# Side-chain swaps in a nanobody directed at ParE

The surface that the binder covered on its target, the plasmid stabilization system protein ParE from Bacteroidota, comprised helical segments and neighboring strands, with leucines set among charged side chains. The binder was a nanobody (VHH) of 125 residues.

Target sequence: MKTYLSELAESQLLDLLDYLIYKWGVKVRDNFLTKLDLKIKQISKHPYSCPESKEFGNLFKCVVTKQTTFFYRVDKEQEEIEIITVFDTRRDPENRNLVE

Starting binder sequence: DVQLVESGGGSVQAGGSLRLSCAASGKTPGIYSMGWFRQAPGKEREGVAAGRKFRRSTYYADSVKGRFTVSLDNAENTVYLQMNSLKPEDTALYYCAAGDDFGSEGWSPEGMDYWGQGTQVTVSS

All structures and outcomes came from computational prediction and assessment of the interface, not from measurement. In each trial, a script applied swaps to the best design so far, termed the parent. Numbering was sequential along each chain, without an antibody scheme, and residues belong to the binder unless assigned to the target.

## CDR1 and CDR2 beside the target strands

Trial 1 introduced Y32I+F54V+R56K. In CDR1, Y32 had rested against target L13, L14 and L17. In CDR2, F54 had touched target L5 and I40, sharing a backbone hydrogen bond with the former, while R56 had lain against target Y4 and formed a salt bridge with target E80. The variant was predicted to be a worse binder than the parent. It could not be placed confidently on the target, so contacts offered no explanation.

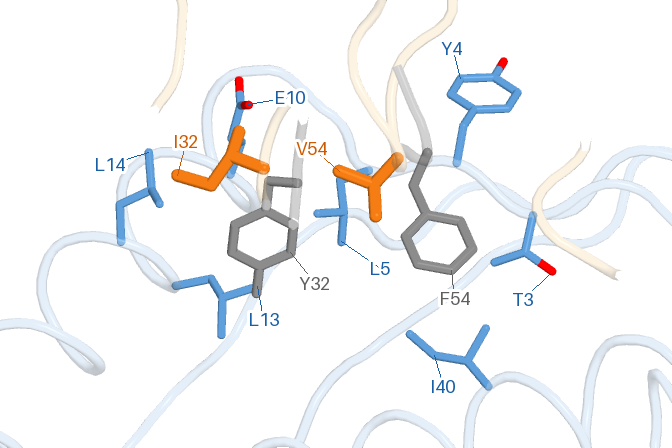
F54V and Y32I overlaid on the parent's pose near target L5, L13, L14 and I40, with old side chains gray, new ones orange and target residues blue. These views use one predicted model apiece and draw its polar contacts as dashes; the discussion ignores those that don't recur across predictions.

Trial 2, R55Y+R56L, replaced the arginines paired with target E10 and E80; R55 had also hydrogen-bonded to the backbone of target L5. Introduced into the binder, these swaps compromised its predicted affinity. Again no reliable pose emerged, although removing both positive charges beside acidic partners was a plausible cause.

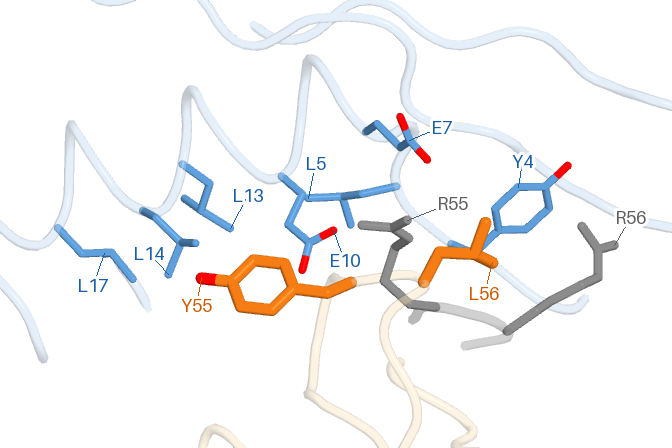
R55Y and R56L with target Y4, L5 and E10.

Trial 3, F54W+T58P, changed the ring beside target L5 and I40, together with a CDR2 threonine that lacked a steady contact. Modeling suggested that the binder gained affinity, and this variant became the parent. W54 kept the backbone bond and existing contacts and also reached target L36 and D37, while P58 had no stable partner. The pose shifted, parting P29 from target L33 and Y32 from target L17. The larger indole probably filled the space between strand and helix better, though the swaps were not tested separately.

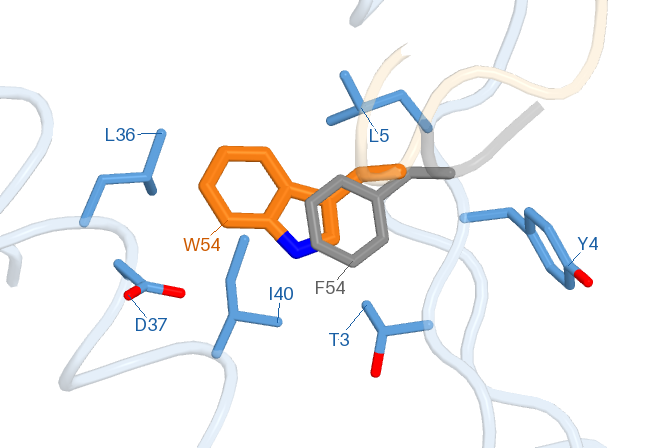
F54W with target L5, L36, D37 and I40.

## CDR3 and CDR1 over the helices

Trial 4 made D100G+F102S+G111V in CDR3. D100 had formed a salt bridge with target R29 while lying near the like-charged target D30. F102 had covered target L13, L14 and L17, and G111 had made no lasting contact. On balance, predicted binding was essentially unaffected, and the parent was kept. G100 and S102 only grazed the target. In a shifted pose, Y32 left target L33, touched target L14 and hydrogen-bonded to target E10, perhaps offsetting the losses.

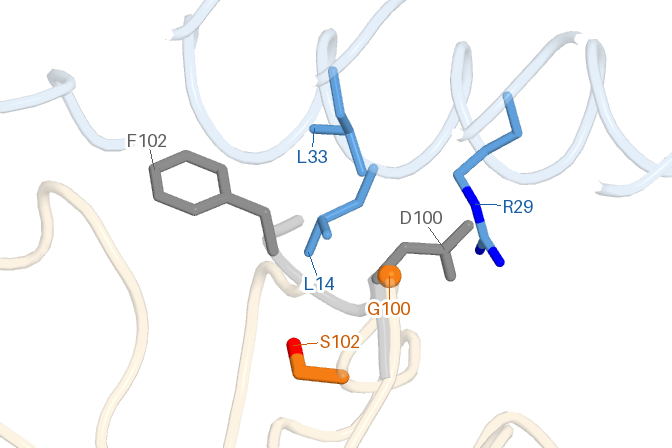
F102S and D100G near target L14, R29 and L33, with the parent overlaid on the new pose.

Trial 5 made P29A+Y32L in CDR1, where P29 by then had no steady partner and Y32 lay against target L33. The pair was computed to be highly favorable for binding and was carried forward. The pose moved again, with A29 meeting target D30 and L32 touching target L33. These modest contact changes did not explain so large a gain; replacing a rigid proline and a bulky ring may have let the loop settle better against the helix.

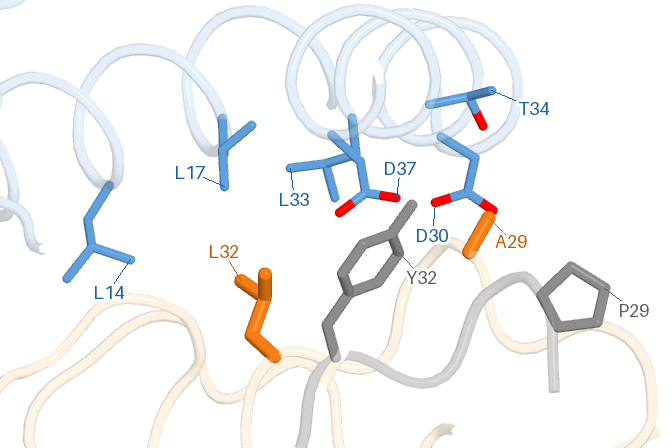
Y32L and P29A with target L17, D30 and L33.

## CDR2 between strand and helix

Trial 6 tested W54Y+R55Y. W54 had contacted target L5, L13, L36, D37 and I40, and R55 had paired with target E10. The variant showed greatly reduced binding in the model. Y54 kept the backbone bond and hydrogen-bonded to target D37 but lost target L13 and L36, while Y55 lay against target L5 and E10 without a salt bridge. A polar contact apparently could not replace the indole's hydrophobic coverage, although Y55 may have contributed.

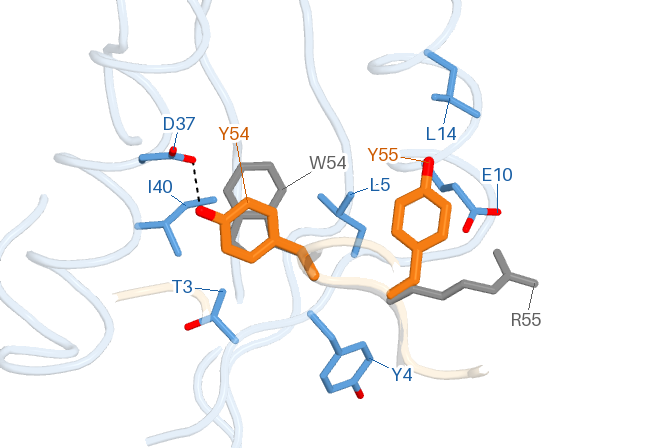
W54Y and R55Y with target L5, E10, D37 and I40.

Trial 7, R55G+G103S, removed the arginine paired with target E10 and altered a CDR3 glycine without stable contacts. The variant was predicted to be about as good a binder as the parent, which was retained. G55 only brushed target Y4 and E10, S103 found no partner, and F102 gained contact with target L14. The salt bridge thus seemed dispensable here, pointing toward position 54 as the larger factor in trial 6.

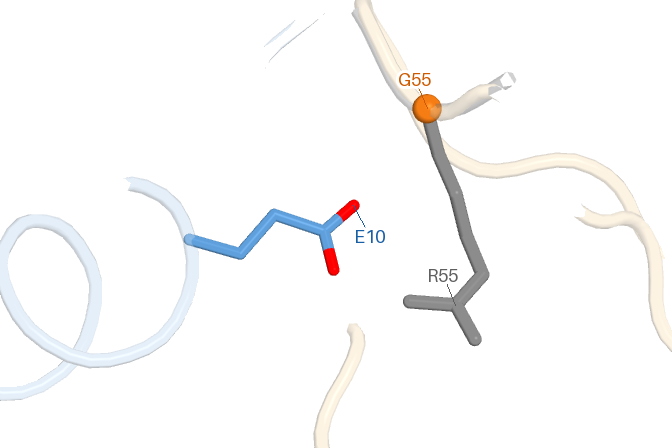
R55G with target E10.

Trial 8, W54V+R56I, replaced the indole spanning strand and helix and the arginine engaging target Y4 and E80. These swaps severely compromised the computed affinity. No dependable pose was obtained, so it could only be inferred that short, branched side chains supplied neither the reach nor the charge suited to this region.

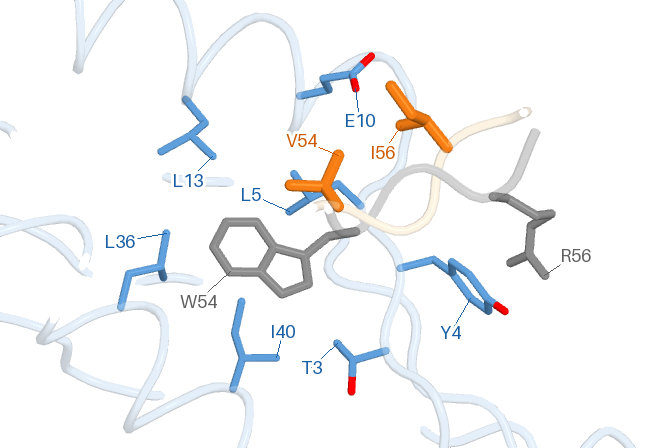
W54V and R56I overlaid on the parent's pose near target Y4, L5, L36 and I40.

## The helical face and its charged rim

Trial 9 tested G30I+R52Q. G30 in CDR1 had made glancing contact with target R29, D30 and L33, as had R52 in CDR2 with target E10 and L14. Modeling suggested that the binder roughly retained its affinity, and the parent stood. I30 lay against target D30 and L33, and Q52 had no steady partner. K27 gained a salt bridge with target D30, while A29 moved from that residue to target T34 and D37. However, L32 lost target L33 and W54 lost target D37, so gains and losses may have canceled.

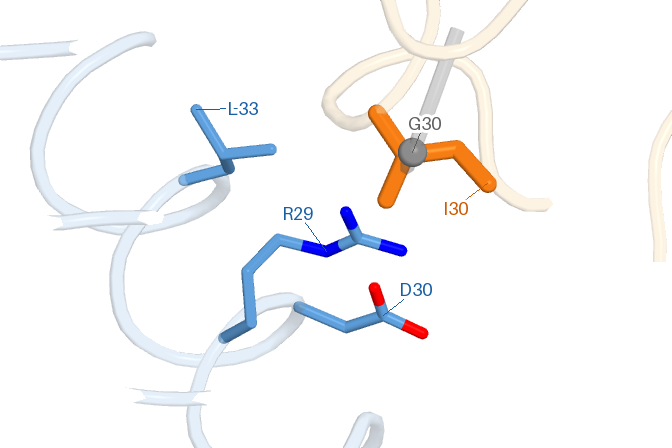
G30I with target R29, D30 and L33.

Trial 10 made D100T+F102R+E105D in CDR3. D100 had paired with target R29, whereas F102 and E105 had no persistent contacts in this parent. The net result was improved predicted binding, and all three swaps were adopted. R102 formed salt bridges with target D15 and D18, lay along target L14 and hydrogen-bonded to its backbone. T100 held target R29 through a backbone hydrogen bond, D105 remained unengaged, and L32 gained target L17. A long, positive side chain plausibly suited this acidic stretch of helix, though its contribution was not isolated.

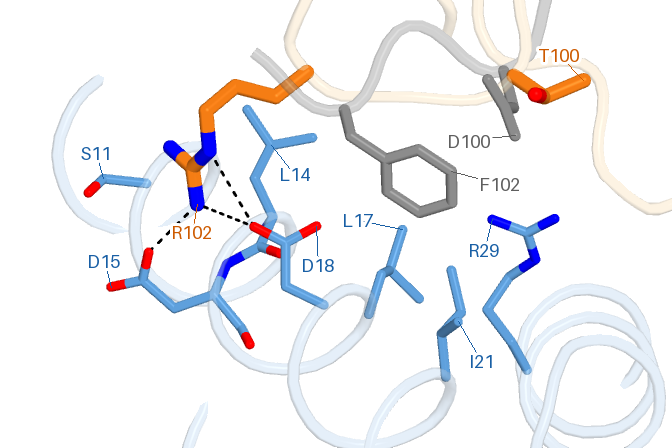
F102R and D100T with target L14, D15, D18 and R29.

Trial 11 introduced A29L+L32I+W54L. A29 had touched target D30, L32 had touched target L17 and L33, and W54 had occupied its site between strand and helix. The combination was predicted to be strongly unfavorable for binding. L29 added target L33, but I32 merely skimmed target L14, L54 lost target L13, L36 and D37, and T100 lost its hydrogen bond. Hydrophobic character alone seemed insufficient without a matching size and shape.

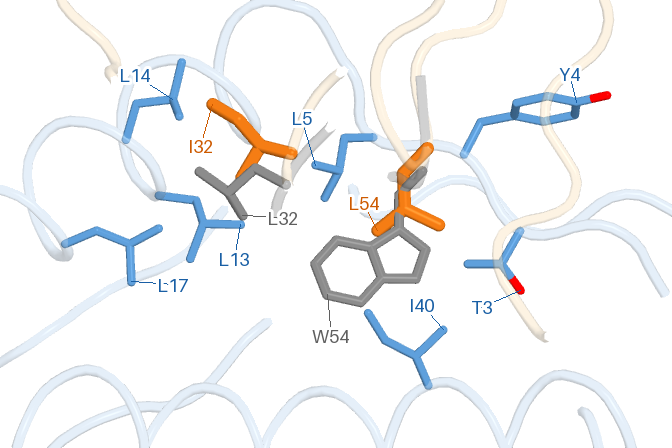
W54L and L32I with target L5, L13, L14, L17 and I40.

Trial 12, A29M+L32F+R52Y, changed the same CDR1 residues along with R52, which lay at the fringe of target E10 and L14. The variant showed sharply reduced binding in the prediction. M29 met target L33, F32 still touched target L17 and L33, and Y52 made no steady contact. Elsewhere, W54 lost target D37, T100 lost its hydrogen bond, R102 lost its salt bridge with target D18, and R56 approached the like-charged target R73. Added bulk may have disturbed the seating of the other loops.

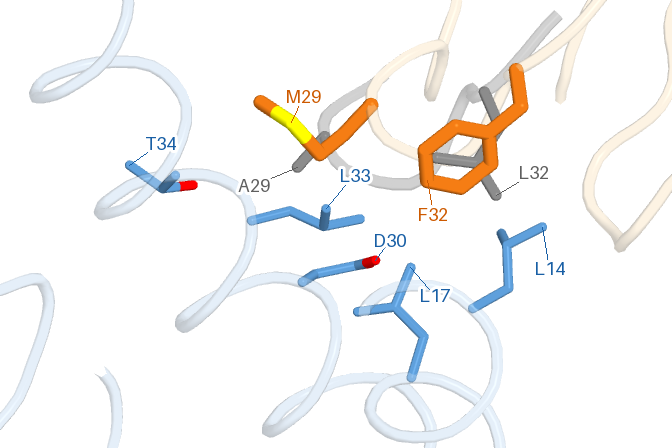
L32F and A29M with target L17, D30 and L33.

Trial 13, L32Y+R102Y, replaced the leucine touching target L17 and L33 and the arginine bridging target D15 and D18. The variant was modeled as a worse binder than the parent. In a shifted pose, Y32 kept only target L33, Y102 spread over target L13, L14, L17 and L33, and A29 and T100 lost their contacts. K53 paired with target D37 but neared the positive target K41. The added nonpolar contact apparently did not make up for the lost salt bridges and altered CDR1 fit.

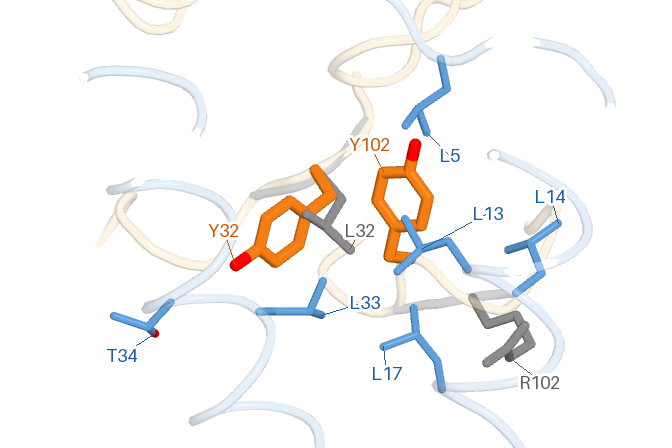
R102Y and L32Y near target L13, L14, L17 and L33, with the parent overlaid on the new pose.

Trial 14 made G30I+S33I in CDR1, where G30 had lightly touched target R29, D30 and L33, and S33 had lacked a stable partner. Predicted affinity was approximately conserved, and neither swap was kept. I30 met target D30, while I33 stayed unengaged. As in trial 9, K27 paired with target D30, A29 moved to target T34 and D37, and W54 lost target D37, suggesting an even trade.

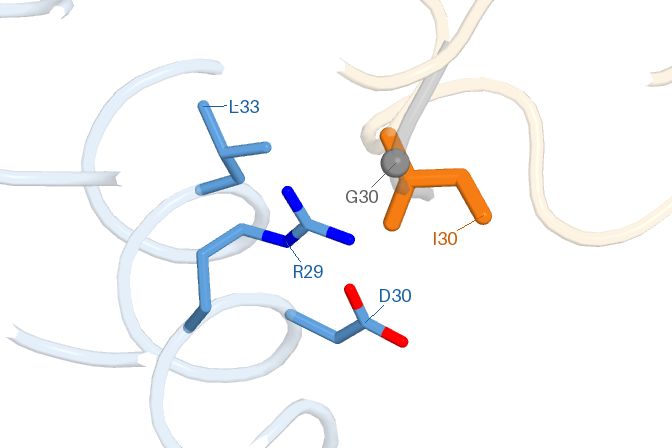
G30I beside target R29, D30 and L33.

Trial 15, G30I+W107H, combined the same glycine swap with a change to a CDR3 tryptophan that had no steady contact. Modeling again suggested that the binder retained about the same affinity, and the parent was unchanged. H107 found no partner, and the contact changes of trial 14 recurred. The rearrangement therefore probably arose from G30I, the shared swap.

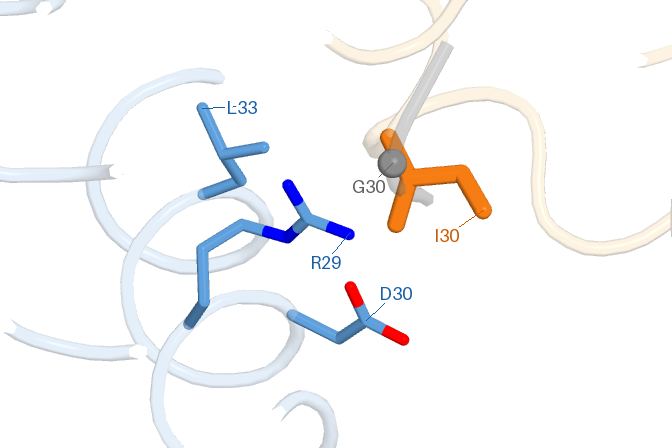
G30I shown with target R29, D30 and L33.

## CDR2 at the strand surface

Trial 16, R55K+R56Y, replaced the arginines paired with target E10 and E80, the second of which had also lain against target Y4. The net result was poorer predicted binding. K55 preserved its salt bridge. Y56 touched target K2, Y4 and E80, making a backbone hydrogen bond with the first and a hydrogen bond with the last. Since position 55 had tolerated even glycine, loss of the charge pair at position 56 was the likelier cause.

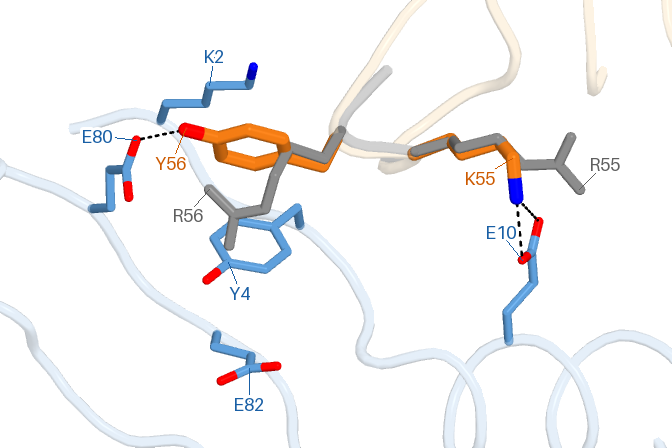
R56Y and R55K with target K2, Y4, E10 and E80.

## The resulting interface

The best design was that of trial 10, carrying P29A+Y32L+F54W+T58P+D100T+F102R+E105D. It was predicted to bind far better than the starting nanobody, and its interface was modeled with confidence.

Final binder sequence: DVQLVESGGGSVQAGGSLRLSCAASGKTAGILSMGWFRQAPGKEREGVAAGRKWRRSPYYADSVKGRFTVSLDNAENTVYLQMNSLKPEDTALYYCAAGTDRGSDGWSPEGMDYWGQGTQVTVSS

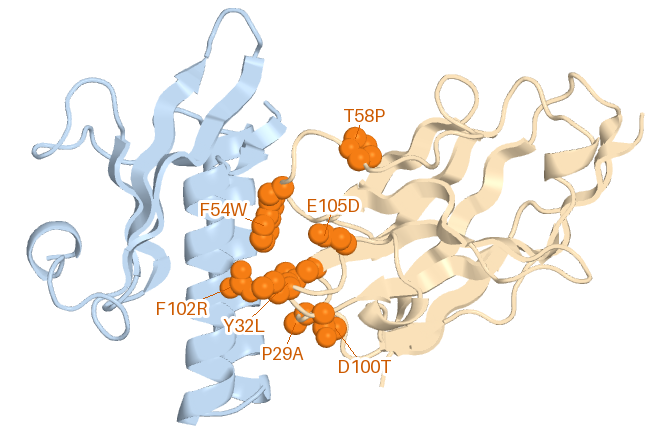
The whole final complex, with the target pale blue, the binder pale orange and side chains that differ from the start as orange spheres.

The predictions favored a hydrophobic center flanked by complementary charges, although every preference was inferred from combined swaps. At the center, they favored tryptophan at position 54, backbone-bonded to target L5 and reaching target L13, L36, D37 and I40. In CDR1 they favored a small alanine at 29 and leucine at 32, the latter against target L17 and L33. At the rim, they favored arginine at 56 for target Y4 and E80 and arginine at 102 for target D15 and D18, accompanied by threonine at 100 beside target R29.

The salt bridge at position 55 appeared optional, and isoleucine at 30 brought no net predicted benefit. The predictions argued against combinations that shrank residue 54, removed the positive charge from R56 or R102, enlarged A29, or replaced L32 with an aromatic or beta-branched side chain, even when these created new contacts.